The starting design was an 83-residue helical minibinder directed against a rubrerythrin family protein from Oceanospirillaceae.

Target sequence: MNMLTRSSIPETIDKAIAIEIAHIKSYRKWALRFRTFSPELGVILQAQAEEMEEHINMLTRHAGNLTHETIASLEANTVDDAISASHFFIVDSGTAKNVLTKAIELKNEAREFYKKCTINELGDSGLINLYNNLTTSKETHIEILVEAQDRFRTRGCSTRHAMALA

Starting binder sequence: PSNPDRINIKFDRMAAALEEYAGEMAPEDVARLRYEIRAERENLLNIVAANPDTDPGALQALLDEYYRELVPYIKEQVAAHAQ

The two are predicted to dock like this:
Amino acid sequence: MNMLTRSSIPETIDKAIAIEIAHIKSYRKWALRFRTFSPELGVILQAQAEEMEEHINMLTRHAGNLTHETIASLEANTVDDAISASHFFIVDSGTAKNVLTKAIELKNEAREFYKKCTINELGDSGLINLYNNLTTSKETHIEILVEAQDRFRTRGCSTRHAMALA
Amino acid sequence: PSNPDRINIKFDRMAAALEEYAGEMAPEDVARLRYEIRAERENLLNIVAANPDTDPGALQALLDEYYRELVPYIKEQVAAHAQ
Repeated sequence: MNMLTRSSIPETIDKAIAIEIAHIKSYRKWALRFRTFSPELGVILQAQAEEMEEHINMLTRHAGNLTHETIASLEANTVDDAISASHFFIVDSGTAKNVLTKAIELKNEAREFYKKCTINELGDSGLINLYNNLTTSKETHIEILVEAQDRFRTRGCSTRHAMALA
Repeated sequence: PSNPDRINIKFDRMAAALEEYAGEMAPEDVARLRYEIRAERENLLNIVAANPDTDPGALQALLDEYYRELVPYIKEQVAAHAQ
């Protein structure tokens, strides 16, 4: 089998991009919903969504033949996980912890996916290195979210208003 | 309209949208979303009371975006319950 003659992106890269798109959609929605509860968390979630967009760019560059139309099709057909989350509005510290727990769960799923990709990849050291870097990126994101979640234990967000919407 | 009026008008519409679909949703999801709509209304009312200089245009844009996201969210809860 000659993988260099294939004209389509590998099934694994397609799945990686779909996972990132679903997580980006969820994180963007959660960033909006945190605006009234914790603007700082809104900024964190938005920044992580933007980094996940860069992850898609890195995967696309390694695929070599991925077209804009293929990515647009994945975006159109990918269902985000925010709808499966049980909370629409972030109304108190308990809800905030639950949403952050889901956000951390999504990052763990991606981390485990990329770990498996590293183990299963044959012969492309650049792609193996990319999967390792993506795994490390997810670990860093998780640490940031866990730290942010810990800040809501007893202090709450009542000492900082979400924002003056002026 | 005043900033509290903007909030109350939009949240009335959100509550009405929920009640339109409530019979097609899991009861626990209806109860949770009903609570969240009520609690967020109160949060925003407190924010604008504490911040009288809140820009009405920025507030209206936020409220419009919340409503725009809520309706698809409700429909997806309906679809999930139907399975």

No binder was made or assayed; all structures and binding effects were computed.

The binder lay across a target loop (H87 to V91) and a neighbouring target helix bearing L32 and T36. Binder residues F11 and M14 of helix 1, I37 of helix 2 and Y66 of helix 3 gathered around target F89, while binder L33, L70 and Y73 met target F88. Binder E36 hydrogen-bonded to the loop, and binder E40 to target T36. Toward one end, binder L44, T54, L59 and L62 rested against target L165.

## Step 1: Y35F/E40W

Given Y35F/E40W, the binder was predicted to bind worse than the starting design, which was retained. In helix 2, F35 kept little of the tyrosine's contact with target V91. W40 lost the hydrogen bond to target T36, but lay against target T36, F89, I90 and V91 and bonded to the I90 backbone. This broader contact brought no net benefit, although the two substitutions could not be judged separately.

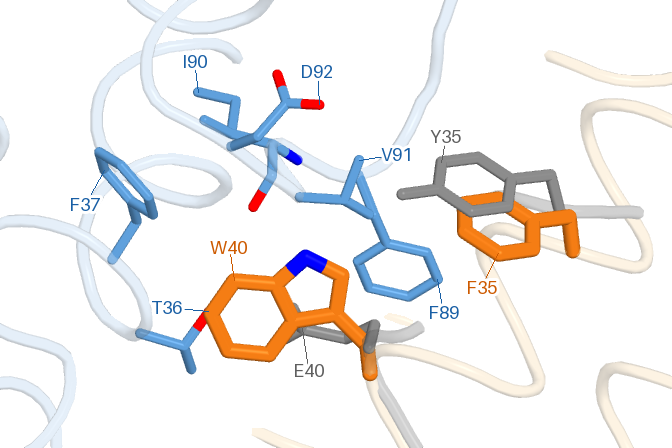
Y35F/E40W near target T36, F89, I90 and V91, with old side chains in gray, new ones in orange and target residues in blue. Dashes in these pictures mark polar contacts in a single prediction; only those that persist from model to model count as bonds in the text.

## Step 2: L33T/I47L

L33T/I47L was tried, and modelled binding dropped sharply. These helix 2 positions had touched target F88 and T36, respectively, but the variant could not be placed reliably on the target. A small polar threonine may have covered F88 poorly, though neither substitution was isolated. Both were discarded.

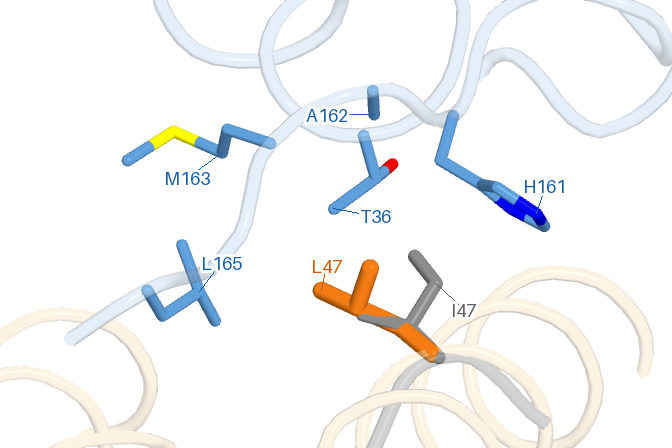
I47L, with the variant laid onto the earlier design's pose, near target T36, A162, M163 and L165.

## Step 3: E76K

The E76K substitution helped predicted binding and was carried forward. This helix 3 position leaned on target I83 both before and after, so the contacts did not explain the gain. Reversing the charge may have suited the surrounding target surface.

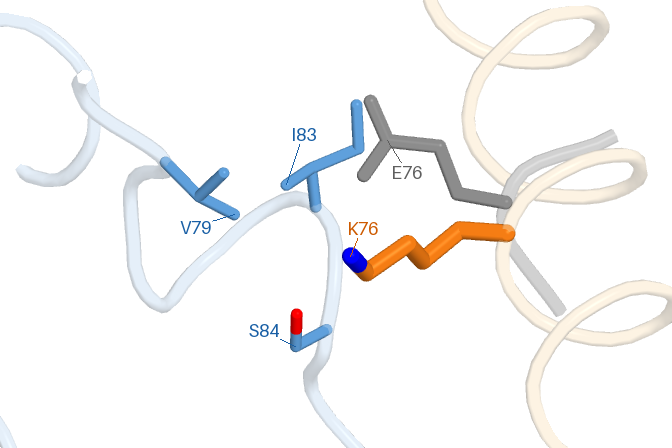
E76K beside target V79, I83 and S84.

## Step 4: E40A

Against the best design so far, E40A was predicted to give a better binder, and it was kept alongside E76K. Alanine gave up the hydrogen bond to target T36 while staying in contact with T36 and F89. Elsewhere, binder I37, I47 and L62 picked up contacts with target F89, P39 and R35, respectively. A small side chain probably let helix 2 settle more snugly, and it may have spared the cost of partly burying a charge.

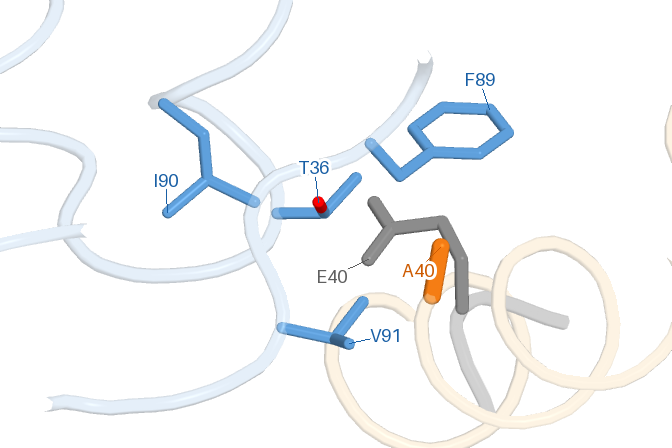
E40A facing target T36, F89, I90 and V91.

## Step 5: A50S

Applied to the best design so far, A50S was about neutral for computed binding and was not adopted. Neither alanine nor serine made a lasting target contact from this site late in helix 2, so the added hydroxyl had no evident partner.

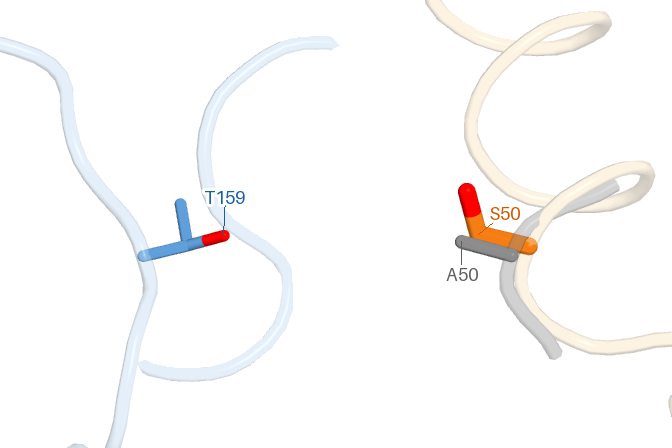
A50S shown with target T159.

## Step 6: I47Q/Y73F

With I47Q/Y73F, the binder was expected to bind better, and both substitutions joined E40A and E76K. In helix 2, I47 had made nonpolar contact with target T36, P39 and A162. Glutamine stayed against T36 and P39 and added hydrogen bonds to the target backbone at R35 and T36, a role well suited to its amide.

In helix 3, F73 lost the tyrosine's hydrogen bond to the backbone of target A85, but its ring still covered A85, H87 and F88 and now reached S86. Binder R32 and N43 also gained contact with target H87 and T36, respectively. The improvement could be assigned only to the pair.

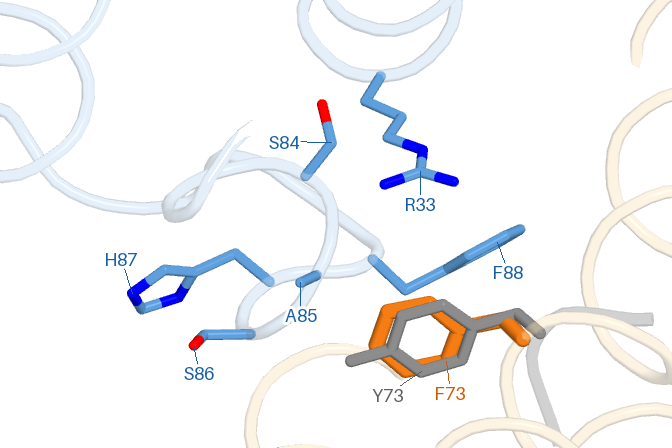
Y73F among target A85, S86, H87 and F88.

## Step 7: Y66M/K76E

When Y66M/K76E was tried in helix 3, modelled binding held roughly steady, and the pair was not kept. M66 preserved contact with target L32 and F89 but lost the tyrosine's contact with T36 and its hydrogen bond to the L32 backbone. Binder K76 had by now formed a salt bridge with target D80 while lying near the like-charged target K29; E76 had no persistent partner. Attraction and repulsion may have cancelled in this pose, or the two substitutions may have offset each other.

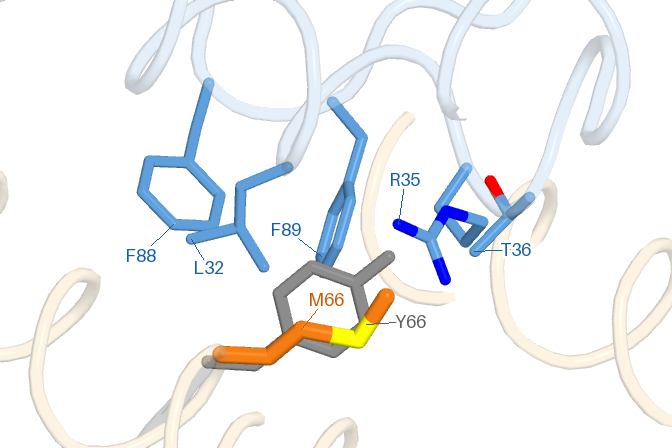
Y66M near target L32, T36 and F89.

## Step 8: A40M

The A40M substitution hurt predicted binding severely, and alanine was retained. Methionine touched the same target residues, T36 and F89, but other helix 2 contacts fell away: binder R32 with target H87, I37 with F89, and Q47 with P39. Binder L44 gained contact with target T36. Together with steps 1 and 4, this suggested that longer side chains at position 40, charged or not, kept the helix from seating well.

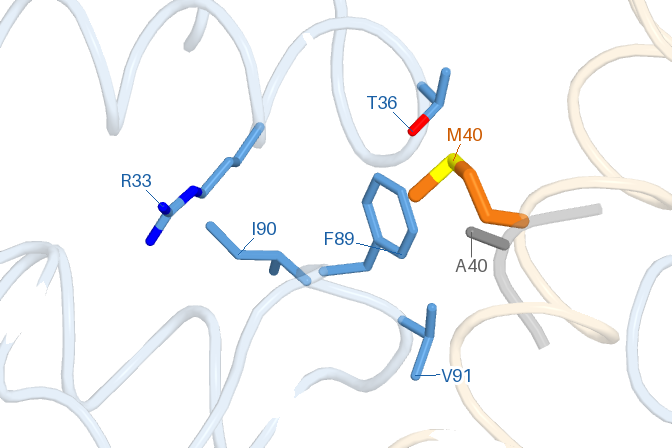
A40M facing target R33, T36 and F89.

## Step 9: I37F/F73L

Relative to the best design so far, I37F/F73L was predicted to yield a poorer binder and was set aside. F37 in helix 2 met target F89, as isoleucine had. L73 in helix 3 only grazed target R33, S84, A85, H87 and F88, whereas phenylalanine had lain against the stretch from A85 to F88. Loss of the flat ring was a plausible cause, but crowding at position 37 could not be excluded.

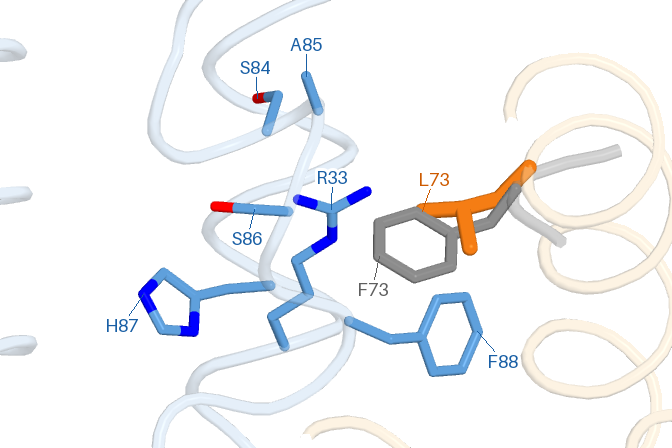
F73L beside target R33 and S84 to F88.

## Step 10: R32W

Introduced into the best design so far, R32W strongly disfavored computed binding and was rejected. Tryptophan maintained this helix 2 position's contact with target H87 but lost the arginine's hydrogen bond to the S86 backbone. Binder F73 also parted from target S86, and binder Q47 lost its bond to the target T36 backbone. A rigid indole apparently could not stand in for a long, flexible hydrogen-bond donor.

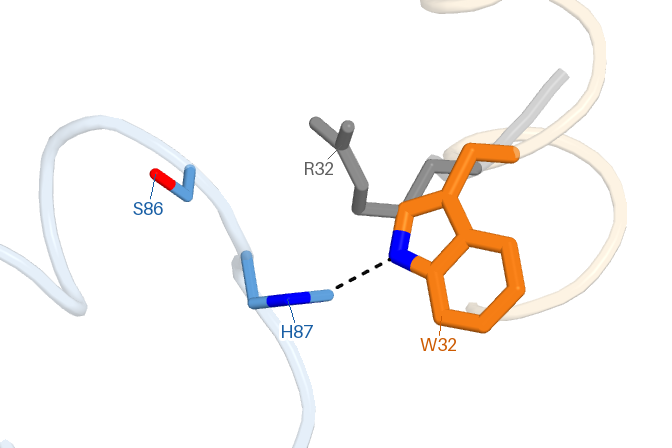
R32W next to target S86 and H87.

## Step 11: E36A

Given E36A, the binder was expected to bind worse, so glutamate stayed. From helix 2, E36 had hydrogen-bonded to target H87 and the backbone of F88 and F89, while resting against H87, F89 and V91. Alanine merely brushed F89 and V91, and the salt bridge from binder K76 to target D80 also disappeared. A carboxylate can accept hydrogen bonds from successive backbone amides, which probably made it an anchor for this loop.

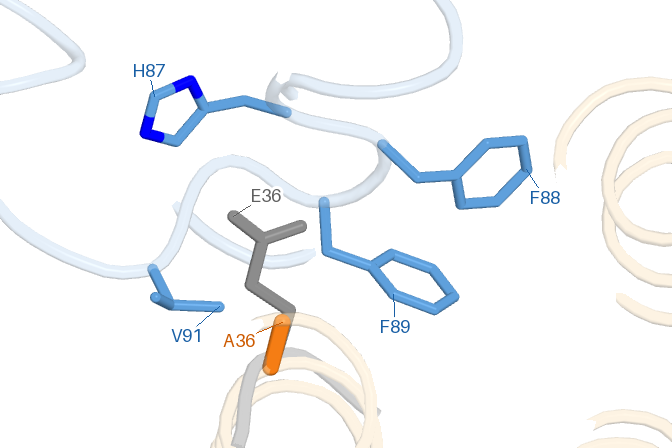
E36A against target H87, F88, F89 and V91.

## Step 12: N51E

N51E was tried, and modelled binding remained about level. The position lay in the binder loop after helix 2, where neither side chain engaged the target consistently. The new charge seemed to have nothing to act on, and it was not carried forward.

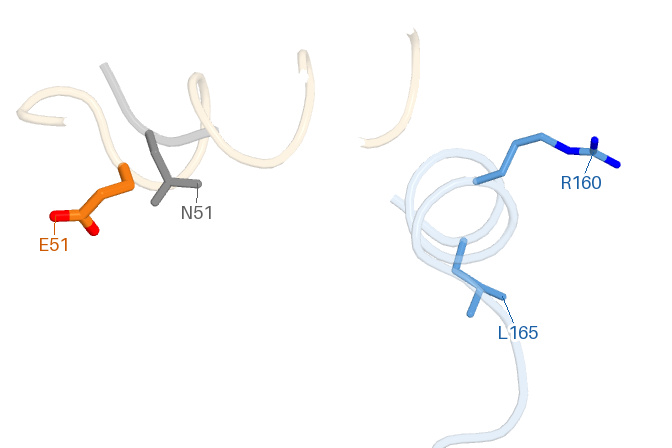
N51E shown with target R160 and L165.

## Step 13: L62Y

The L62Y substitution weakened predicted binding and was dropped. Leucine in helix 3 had rested on target R35, and tyrosine reached both R35 and L32. Contacts around target T36 shifted, however: binder L44 moved into contact, binder N43 lost contact, and binder Q47 lost its hydrogen bond there. The larger ring may have disturbed the fit of neighbouring helix 2.

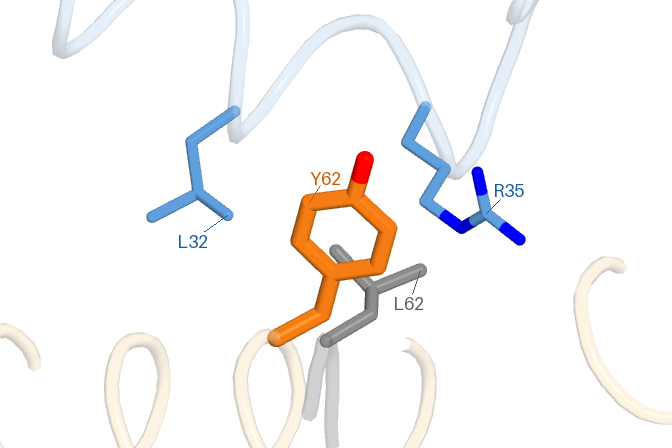
L62Y beside target L32 and R35.

## Step 14: L62A

Compared with the best design so far, L62A was predicted to make a poorer binder, and leucine was retained. Alanine scarcely reached target L32 and R35. Binder N43 and Q47 suffered the same losses at target T36 as with tyrosine, despite new contacts from binder R32 to target S86 and binder L44 to target T36. Since larger and smaller residues both fared worse, leucine appeared to provide suitable spacing from the target helix.

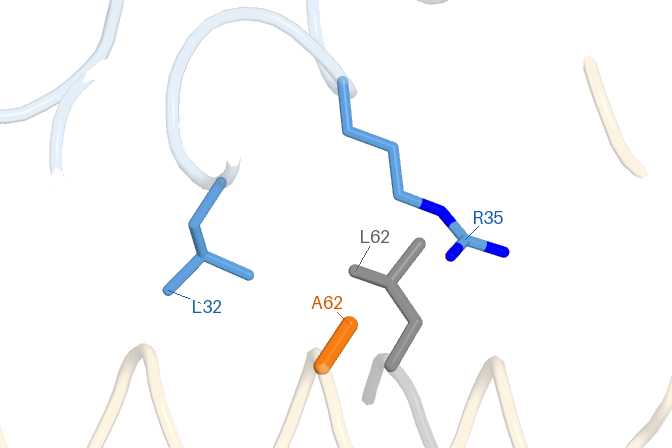
L62A beside target L32 and R35.

## Step 15: F73S

Applied to the best design so far, F73S disfavored computed binding and was not kept. Of the target stretch from A85 to F88, serine touched only F88. Binder Q77 and Q47 lost their hydrogen bonds to the backbone of target A85 and T36, respectively, and binder N43 also left T36. This single substitution supported the inference from step 9 that helix 3 needed a broad ring here.

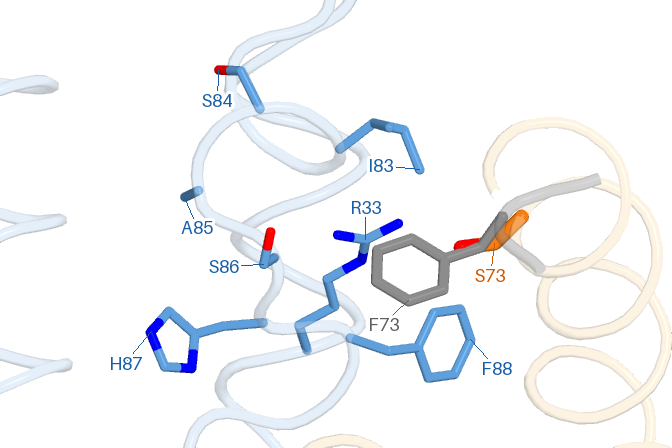
F73S near target A85, S86, H87 and F88.

## Step 16: L44I

With L44I, the binder was predicted to bind about as well as before, and the substitution was not adopted. Leucine in helix 2 had only skimmed target T36, and isoleucine made fuller contact. Several poorer variants had gained this contact too, suggesting that it contributed little by itself.

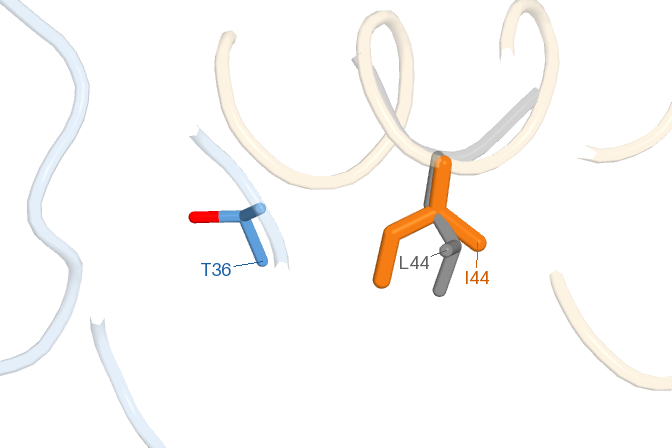
L44I next to target T36.

## The final design and the target's preferences

The best design overall was that of step 6, carrying E40A/I47Q/Y73F/E76K. It was predicted to bind far better than the starting design, and its interface was modelled with confidence.

Final binder sequence: PSNPDRINIKFDRMAAALEEYAGEMAPEDVARLRYEIRAARENLLNQVAANPDTDPGALQALLDEYYRELVPFIKKQVAAHAQ

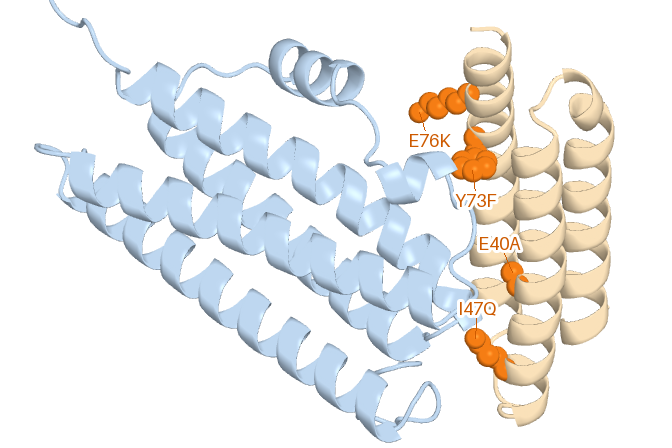
The whole final complex, with the target in pale blue, the binder in pale orange and the side chains that differ from the start as orange spheres.

The predictions favored a binder that surrounded target F88 and F89 with hydrophobic side chains and hydrogen-bonded to the exposed backbone nearby. Binder F11, M14, I37 and Y66 enclosed F89, while binder L33, L70 and F73 covered F88. The best-supported polar positions on the binder were a flexible donor at 32, arginine, for the backbone of target S86, and a carboxylate at 36 for target H87 to F89.

Elsewhere on the binder, the predictions favored a very small residue at 40, a medium aliphatic one at 62 and an aromatic ring at 73. Glutamine at 47 bonded to the backbone of target R35 and T36, although its benefit was seen only together with Y73F. Lysine at 76 helped when introduced, but its later reversal alongside Y66M was about neutral.

The changes to avoid, by these predictions, were bulk at 40, tryptophan at 32, truncation at 36, 62 or 73, tyrosine at 62, and the pairs L33T/I47L and I37F/F73L. The substitutions tried at 44, 50 and 51 made little difference. Larger side chains that reached more of the target were not favored for that alone; what appeared to matter was a fit that preserved the neighbouring contacts and backbone hydrogen bonds.